# Tuning a nanobody against the ParE protein of Cruoricaptor ignavus

The target was the plasmid stabilization system protein ParE from Cruoricaptor ignavus, and the binder was a 124-residue nanobody.

Target sequence: MDFSWKSIIRPSAYLDIEEAADYYFAIEPKLARRFIISFHKTVEKILVNPLGYEIKFSGKIRTVLVKNFPYKIYFVVMDETVVILAVLHAKSLREKRFLDL

Starting nanobody: QVQLVESGGGLVQAGGSLTLSCVASGRTYLIPAIGWFRQAPGKEREFVAAISWDGSRTNYADSVKGRFTISRDDAKNTVYLQMNSLKPEETAVYYCAAGNLFRVGRSEEDYDYWGQGTQVTVSS

Here is the predicted structure of the unmutated complex.
């Protein structure tokens, strides 16, 4: 493909990914690796067609579940770049920070 | 956090071969993309090669295509740079670097963690 989207992971989202991976590592080391692999593959799918994901928050934030894991990736599309804002457990209360209040 | 240590540098005759290793420690289960850069005396650091998180995508500087091969062994948390047909102008300190990006980047800005470097000297 001649065109490809760029991705940027915000520092806070990188910490979210580390926190999730550390959680799974404490359960079983191979589970942490499986989470990271699924995260990578989910991001690759976003980059195929990031505008194909429904806007869920603030008129611009889109979400997708990490395949096989109960974690959501929160992202925006800016210019030709996907900016990953957060990676949170599907039941996390921390997503409330994205609400238009 | 990932720490990187390069090894395998040394003195080699022109036309010879070396294999550089980049061993990662720390949160290695994060599976970053890895790049190799080099800096010759009096020059700016330049891109050499990069490999994606799963090894499926590689990128090479034009000057090394066909002679250098980058690979990874995730079981050992190690990325290798096989350098064949070495030229005297490839004398440099070689650095490995790890990034937060999911694509193989060519710029220093794509990489957050850097090793201390290993010296490669190619004599004529």
């Amino acid at each position: 493909m001649d065109f490809s989207w760029k991705s940027i992971i915000r520092p806070s989202a990188y910490l979210d990914i580390e926190e999730a991976a550390d959680y799974y590592f404490a359960i079983e080391p191979k589970l942490a690796r499986r989470f990271i692999i699924s995260f990578h593959k989910t991001v690759e799918k976003i980059l195929v067609n990031p505008l194909g994901y429904e806007i869920k928050f603030s008129g611009k934030i889109r979400t997708v579940l990490v395949k096989n894991f109960p974690y959501k990736i929160y992202f925006v599309v800016m210019d030709e770049t996907v900016v990953i804002l957060a990676v949170l457990h599907a039941k996390s209360l921390r997503e409330k920070r994205f609400l238009d209040l | 956090q990932v720490q990187l240590v390069e090894s395998g540098g040394g003195l080699v005759q022109a036309g010879g071969s070396l294999t550089l290793s980049c061993v990662a420690s720390g949160r290695t289960y994060l599976i970053p993309a890895i790049g190799w850069f080099r800096q010759a005396p009096g020059k700016e650091r330049e891109f050499v090669a990069a490999i994606s998180w799963d090894g499926s995508r590689t990128n090479y500087a034009d000057s090394v295509k066909g002679r250098f091969t980058i690979s990874r062994d995730d079981a050992k948390n190690t990325v290798y740079l096989q350098m064949n047909s070495l030229k005297p102008e490839e004398t440099a300190v070689y650095y490995c670097a790890a990034g937060n990006l999911f694509r193989v980047g060519r710029s220093e800005e794509d990489y957050d963690y850097w090793g201390q470097g290993t010296q490669v000297t190619v004599s004529s």

The site lay on a helical face of ParE and the neighboring strand, where hydrophobic residues mingled with charged ones. Residues are numbered sequentially along each chain, not by an antibody scheme.

In the starting model, the nanobody's CDR1 loop covered target E18, D22, F25 and I36, among others. W53 in CDR2 lay against target I37, H40 and K41, and F102 in CDR3 reached target I9, F39, H40 and V43. All structures and outcomes here were computed, not measured.

Every mutation was made in the nanobody. Each mutant was compared with its template, the best design up to that point.

## Mutant 1: Y29W and N100V

Y29 in CDR1 had rested on target A21, F25 and A32 and hydrogen-bonded to D22, while N100 in CDR3 had grazed target I9 and Y14. The mutant came out behind in the prediction. It found no reliable binding position, so neither mutation could be singled out.

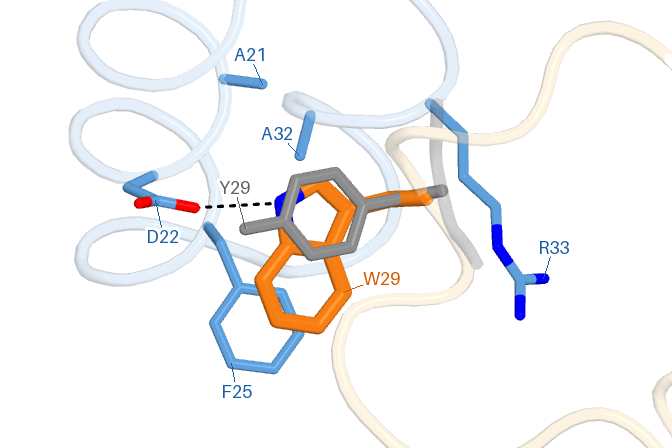
Y29W near target A21, D22, F25 and A32, with the old side chain gray, the new one orange and target residues blue. Each close-up shows one of several predicted models, with close polar atoms joined by dashes; the text goes by what most predictions agree on, which may be fewer bonds.

## Mutant 2: N100L and F102Y

N100 had hardly reached the target, whereas F102 had nestled against target I9, F39, H40 and V43. The prediction put this pair about level with the template, which was kept. L100 leaned on target Y14, Y102 moved to target I37, H40 and K41, and nanobody W53 lost its hydrogen bond to target E44. Gains and losses may have canceled.

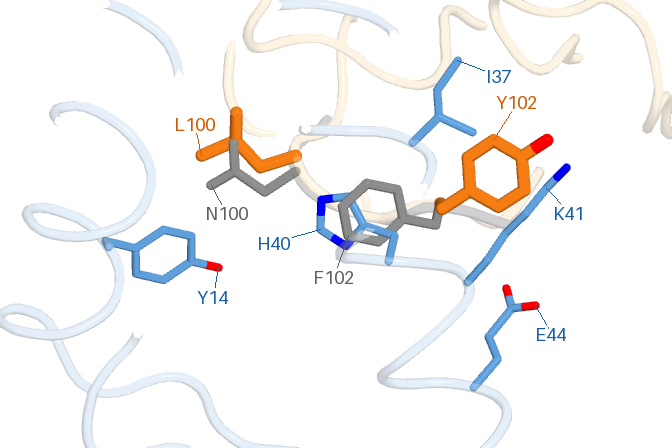
F102Y and N100L with target Y14, I37, H40 and K41.

## Mutant 3: L101S and F102Y

L101 in CDR3 had no lasting contact, and F102 occupied the patch around target H40 and V43. This mutant came out ahead in the prediction and became the template. S101 also stayed clear of the target, but Y102 hydrogen-bonded to target H40 and lay against V43, E44 and L47. Tyrosine plausibly suited this partly polar patch by adding a hydroxyl to the ring, although removing an unused leucine may also have helped.

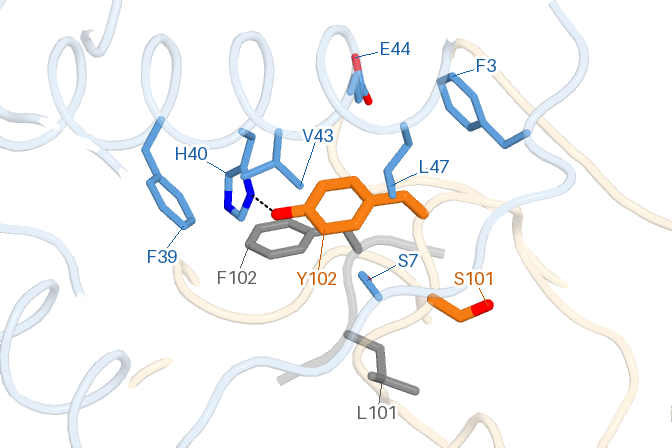
F102Y and L101S with target H40, V43, E44 and L47.

## Mutant 4: R27M and L30Y

In the new template's CDR1, R27 had formed a salt bridge with target E18, and L30 had touched target I17 and E18. The mutant fell far behind in the prediction, with no dependable pose. Methionine could not preserve the charge pair, and tyrosine may have crowded the helix, but their effects were not separated.

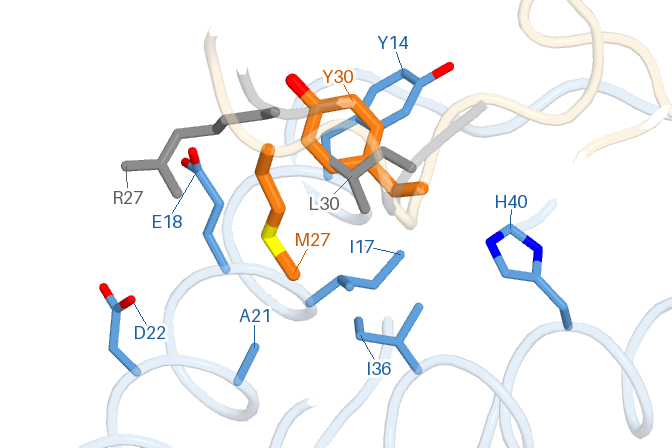
L30Y and R27M near target I17, E18 and D22.

## Mutant 5: D54S

D54 in CDR2 had sat close to target E44, another negative charge. Serine came out far behind in the prediction, and the complex could not be modelled with confidence. The contacts did not explain this, since removing a like charge would ordinarily ease repulsion.

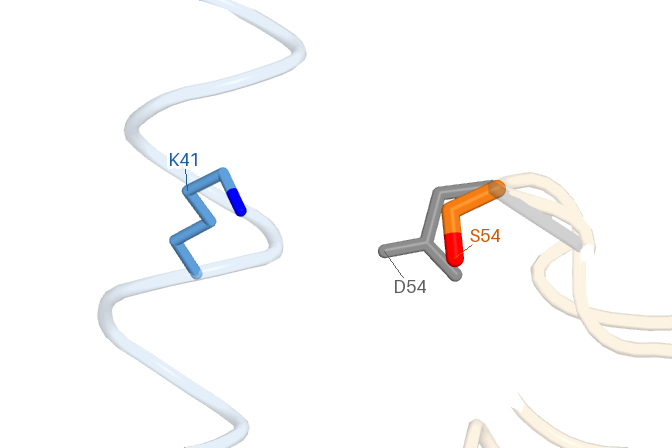
D54S near target K41, with the mutant overlaid on the template's pose.

## Mutant 6: N100L

In this template, N100 had hydrogen-bonded to the backbone of target S7 and rested on I9. Leucine alone left the design behind in the prediction. L100 met target Y14 instead, and its backbone bonded to H40. Losing the amide probably loosened the loop's hold on the target strand.

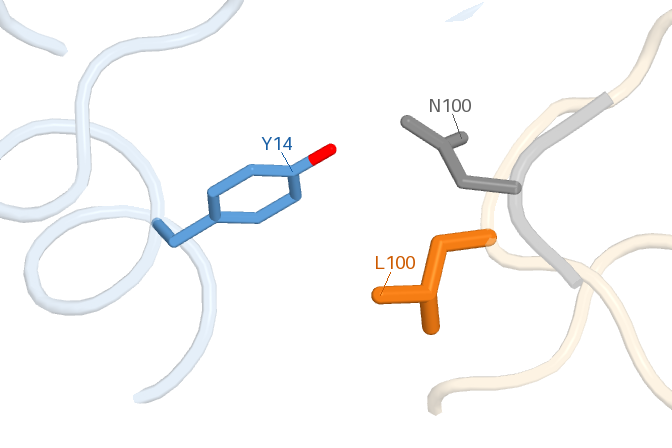
N100L beside target Y14.

## Mutant 7: R27L, Y29F and Y102M

R27 had paired with target E18, Y29 had touched target I36 and bonded through its backbone to H40, and Y102 had also bonded to target H40. The prediction placed the triple mutant far behind. No trustworthy pose emerged, perhaps because a charge and both hydroxyls disappeared together.

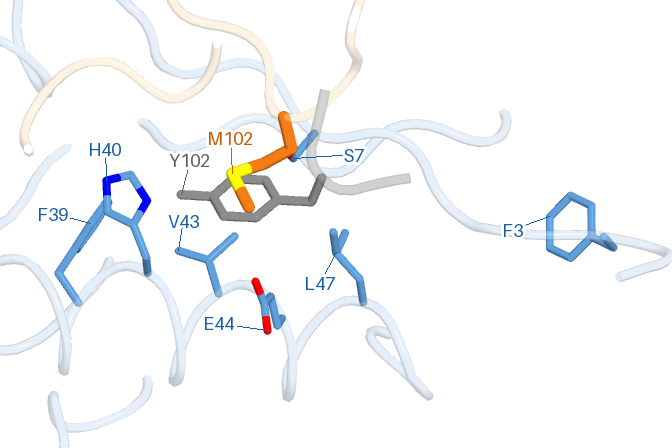
Y102M near target H40, V43, E44 and L47.

## Mutant 8: Y29H and R103F

Y29 had lain against target I36, and R103 in CDR3 had only brushed target S4. This combination came out behind in the prediction. H29 took up the starting tyrosine's contacts with target A21, D22, F25 and A32. The backbone of F103 bonded to target E44, which nanobody Y102 no longer touched. The binder seemed to have shifted to a less favorable position.

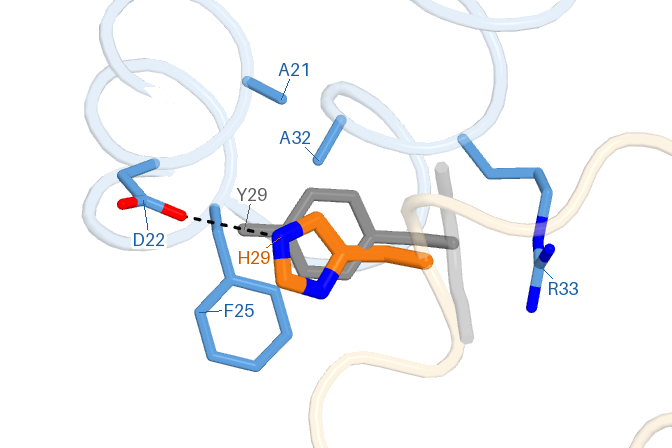
Y29H with target A21, D22, F25 and A32.

## Mutant 9: L30I, N100L and G105P

L30 had touched target I17 and E18, N100 had held target S7 and I9, and G105 in CDR3 had no stable partner. The mutant finished behind the template in the prediction. I30 kept only target E18, L100 moved to target Y14, and P105 remained unengaged. N100L had been unfavorable alone and might have accounted for the result.

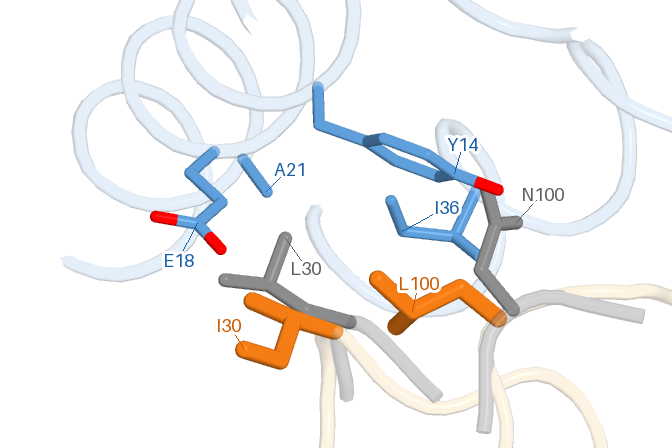
L30I and N100L with target Y14, E18 and I36.

## Mutant 10: R57Y

R57 in CDR2 had formed a salt bridge with target E44. With tyrosine there, the design came out behind in the prediction. Y57 made no lasting contact, and a new contact between nanobody R103 and target E44 apparently did not make up for the lost charge pair.

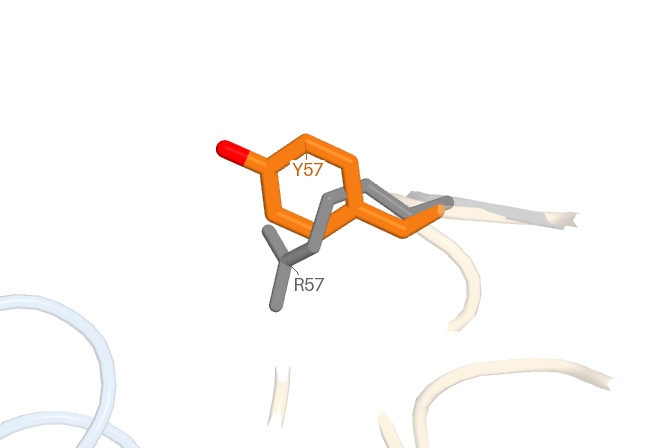
R57Y, with no target residue near enough to be drawn.

## Mutant 11: R57N

Asparagine replaced the same arginine that had paired with target E44. It too came out behind in the prediction. N57 did not engage the target, and nanobody Y102 lost touch with target E44, although nanobody I31 gained a backbone bond to target R33. Both neutral replacements suggested that position 57 needed arginine's charge and reach.

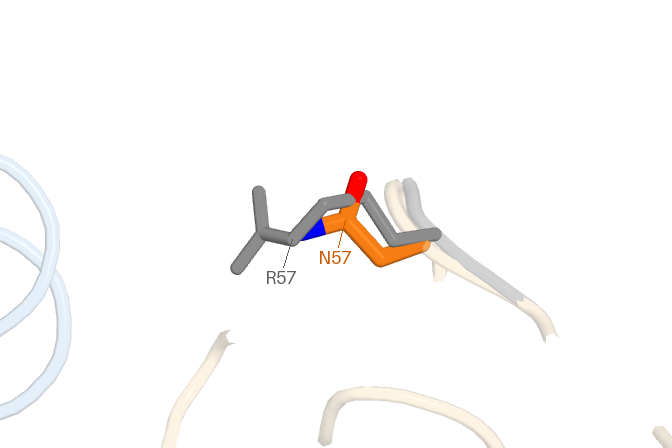
R57N, with no target residue within drawing range.

## Mutant 12: W53L and Y102A

W53 had covered target I37, H40 and K41 and hydrogen-bonded to E44, while Y102 had spanned target H40, V43, E44 and L47. The prediction left this mutant behind. L53 touched target R33 instead, and A102 scarcely reached target H40 and E44. The smaller side chains probably left too much of the helix uncovered.

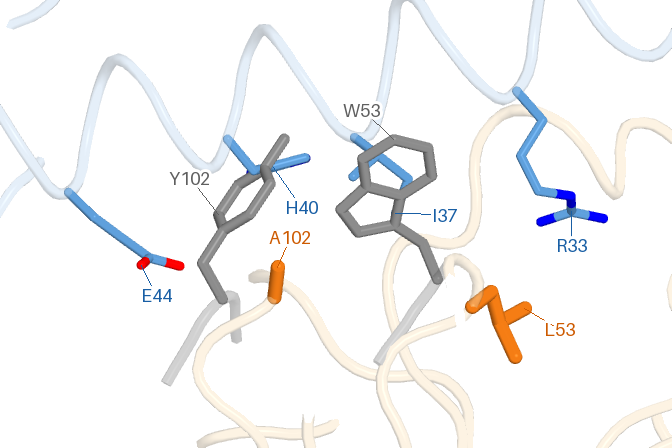
Y102A and W53L with target R33, I37, H40 and E44.

## Mutant 13: Y29M

Y29 had rested on target I36, with its backbone bonded to H40. Methionine came out far ahead in the prediction, and this mutant became the template. M29 kept the backbone bond and spread across target R33, I36 and I37. Elsewhere, nanobody P32 gained contact with target I9, and nanobody N100 formed new hydrogen bonds to target S7 and Y14. A flexible, nonpolar chain probably fitted this surface better than a rigid ring, letting the other loop residues settle.

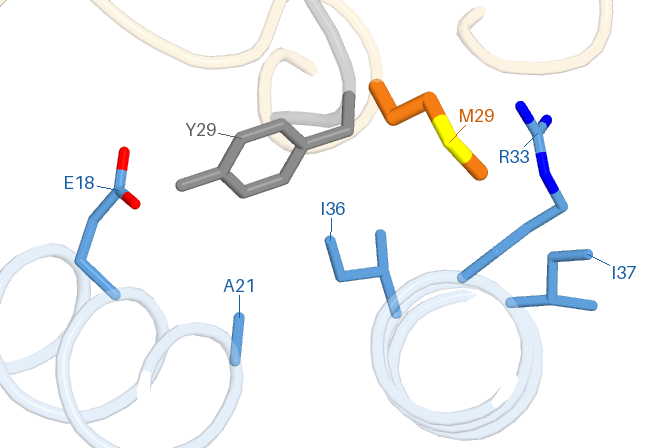
Y29M with target R33, I36 and I37.

## Mutant 14: L30G

L30 had now been lying against target I17, E18 and I36. Glycine put the design far behind in the prediction. G30 had no stable contact, nanobody N100 lost its bonds to target S7 and Y14, and nanobody R103 left target F3. In this template, the leucine seemed to steady contacts well beyond its own loop.

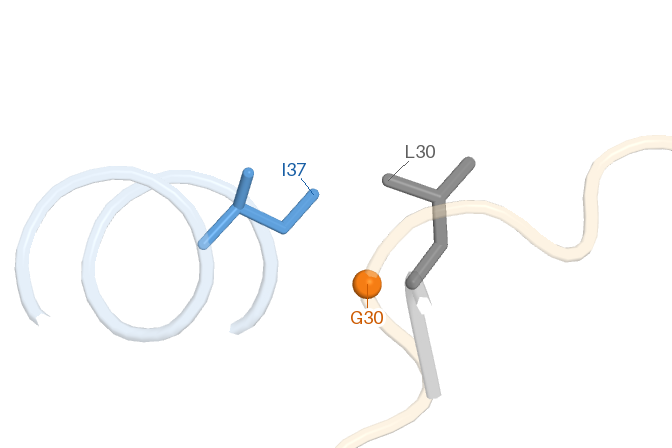
L30G near target I37.

## Mutant 15: L30G, S101G and R103Q

L30 had touched target I17, E18 and I36, and S101 had grazed target S7. R103 had contacted target D2 and F3 and bonded to the F3 backbone, but sat near the like charge of target K6. Together, the mutations came out ahead in the prediction and were carried forward as the template.

Both glycines touched the target only lightly. Q103 hydrogen-bonded to the backbone of target F3 and W5, and nanobody R27 gained contacts with target E18 and D22, although nanobody N100 lost its bonds to target S7 and Y14. Glutamine plausibly kept the polar anchoring without repelling the lysine. Because L30G alone had been strongly unfavorable, its effect evidently depended on the accompanying mutations.

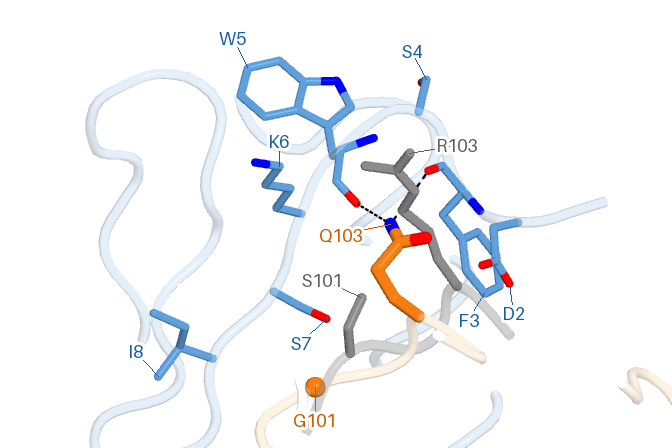
R103Q and S101G with target D2, F3, W5, K6 and S7.

## Mutant 16: G30Q, N100Q and Y102E

G30 had skimmed target Y14, I36 and H40, and N100 had paired backbone to backbone with target I9. Y102 had reached from target F3 and I9 to V43 and L47. The mutant came out far behind in the prediction. Q30 gained contact with target I17 and Q100 kept the backbone pairing, but E102 lost target F3 and I9 and placed a negative charge beside E44. Nanobody R27 also lost contacts. Repulsion and reduced packing were likely contributors, though neither was isolated.

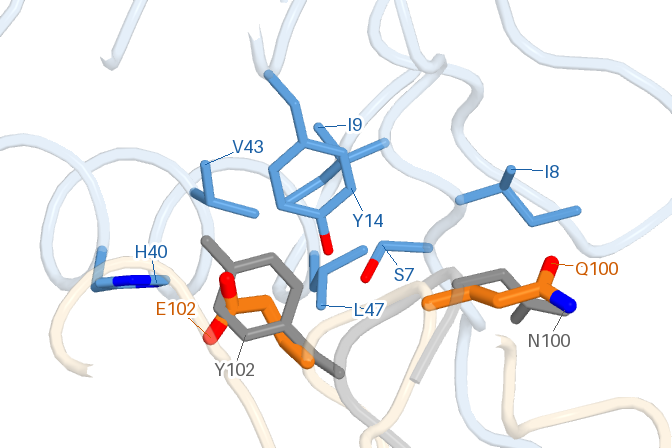
Y102E and N100Q with target S7, I9, H40, V43 and L47.

## Mutant 17: I31M, G99E and Y102L

I31 in CDR1 had brushed target Y14 and H40, the backbone of G99 in CDR3 had bonded to target Y14, and Y102 had filled the patch around target H40. In the prediction, the mutant landed far behind. It had no convincing pose. Losing the ring or adding a side chain at position 99 could each have disturbed CDR3.

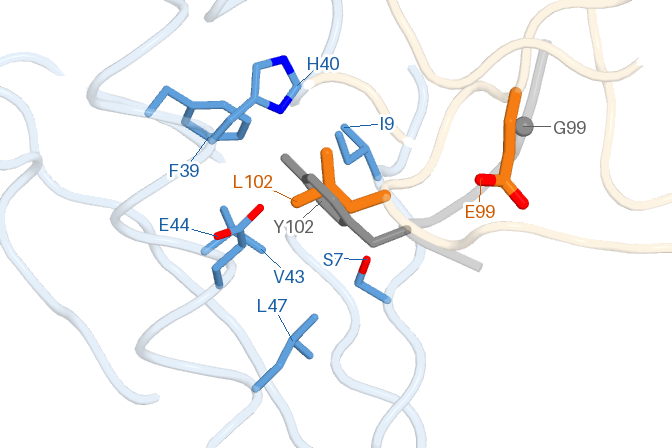
Y102L and G99E near target I9, H40, V43 and L47.

## Mutant 18: Q103R

Q103 had touched target D2 and bonded to the backbone of F3 and W5. Restoring arginine sent the design far behind in the prediction. No reliable pose remained. This isolated reversal supported the importance of glutamine in this template, perhaps because arginine was too long or was repelled by target K6.

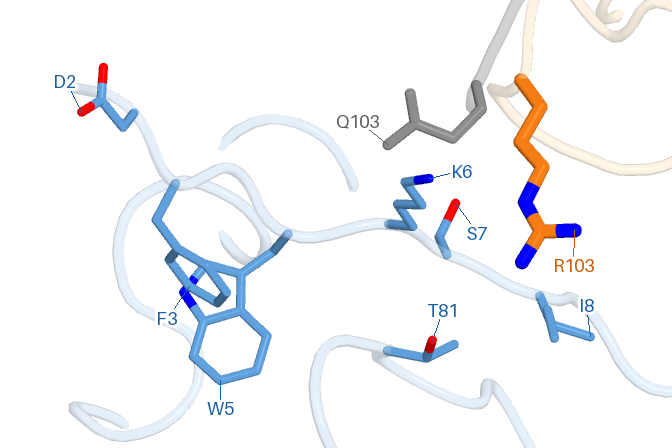
Q103R near target D2, F3, W5 and K6.

## Mutant 19: I31W and G101N

I31 had lightly touched target Y14 and H40, and G101 had done the same at target S7 and I8. The pair came out far behind in the prediction. W31 rested on target Y14, and N101 still only grazed target S7. Meanwhile, nanobody R27, W53 and R57 lost contacts with target D22, E44 and D2, respectively. The added bulk may have displaced the binder.

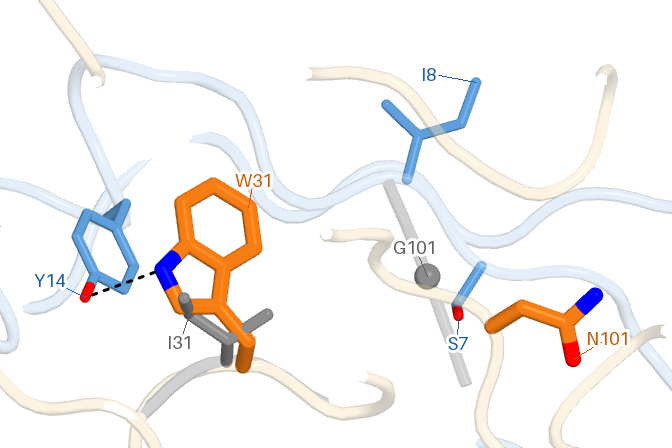
I31W and G101N with target S7, I8 and Y14.

## What the target favored

Mutant 15 was the best design overall. It carried Y29M, L30G, L101G, F102Y and R103Q, had a confidently modelled interface, and came out far ahead of the starting nanobody in the prediction.

Final nanobody: QVQLVESGGGLVQAGGSLTLSCVASGRTMGIPAIGWFRQAPGKEREFVAAISWDGSRTNYADSVKGRFTISRDDAKNTVYLQMNSLKPEETAVYYCAAGNGYQVGRSEEDYDYWGQGTQVTVSS

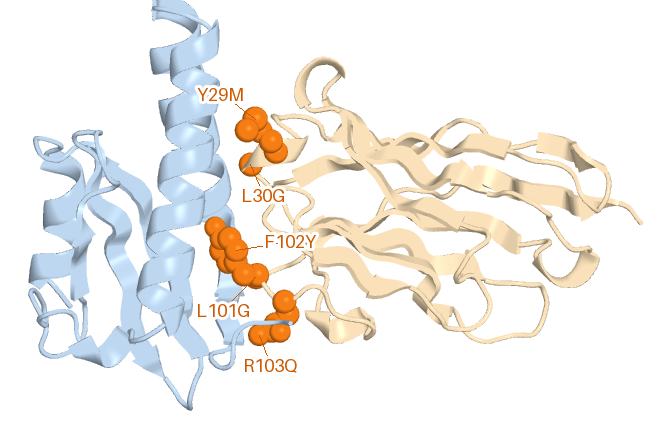
The final complex, with the target pale blue, the nanobody pale orange and side chains that differ from the start as orange spheres.

The predictions favored a flexible, nonpolar methionine at nanobody position 29, over target R33, I36 and I37. They also favored aromatics with hydrogen-bonding groups, W53 and Y102, around target H40 and E44, although these were only replaced in combinations. Arginines met the acidic patches: R27 paired with target E18 and D22, and R57 with target D2 and E44.

Along the target's N-terminal segment, the preferred CDR3 relied on hydrogen bonds involving the backbone. Nanobody N100 paired with target I9, and neutral Q103 held target F3 and W5, while nanobody G99 bonded to nearby target Y14.

The predictions argued against leucine at 100, arginine at 103 in the final setting, neutral residues at 57 and serine at 54. With less certainty, they disfavored an acid at 102 and added bulk at 31 and 101. Glycine at 30 was favored only together with G101 and Q103.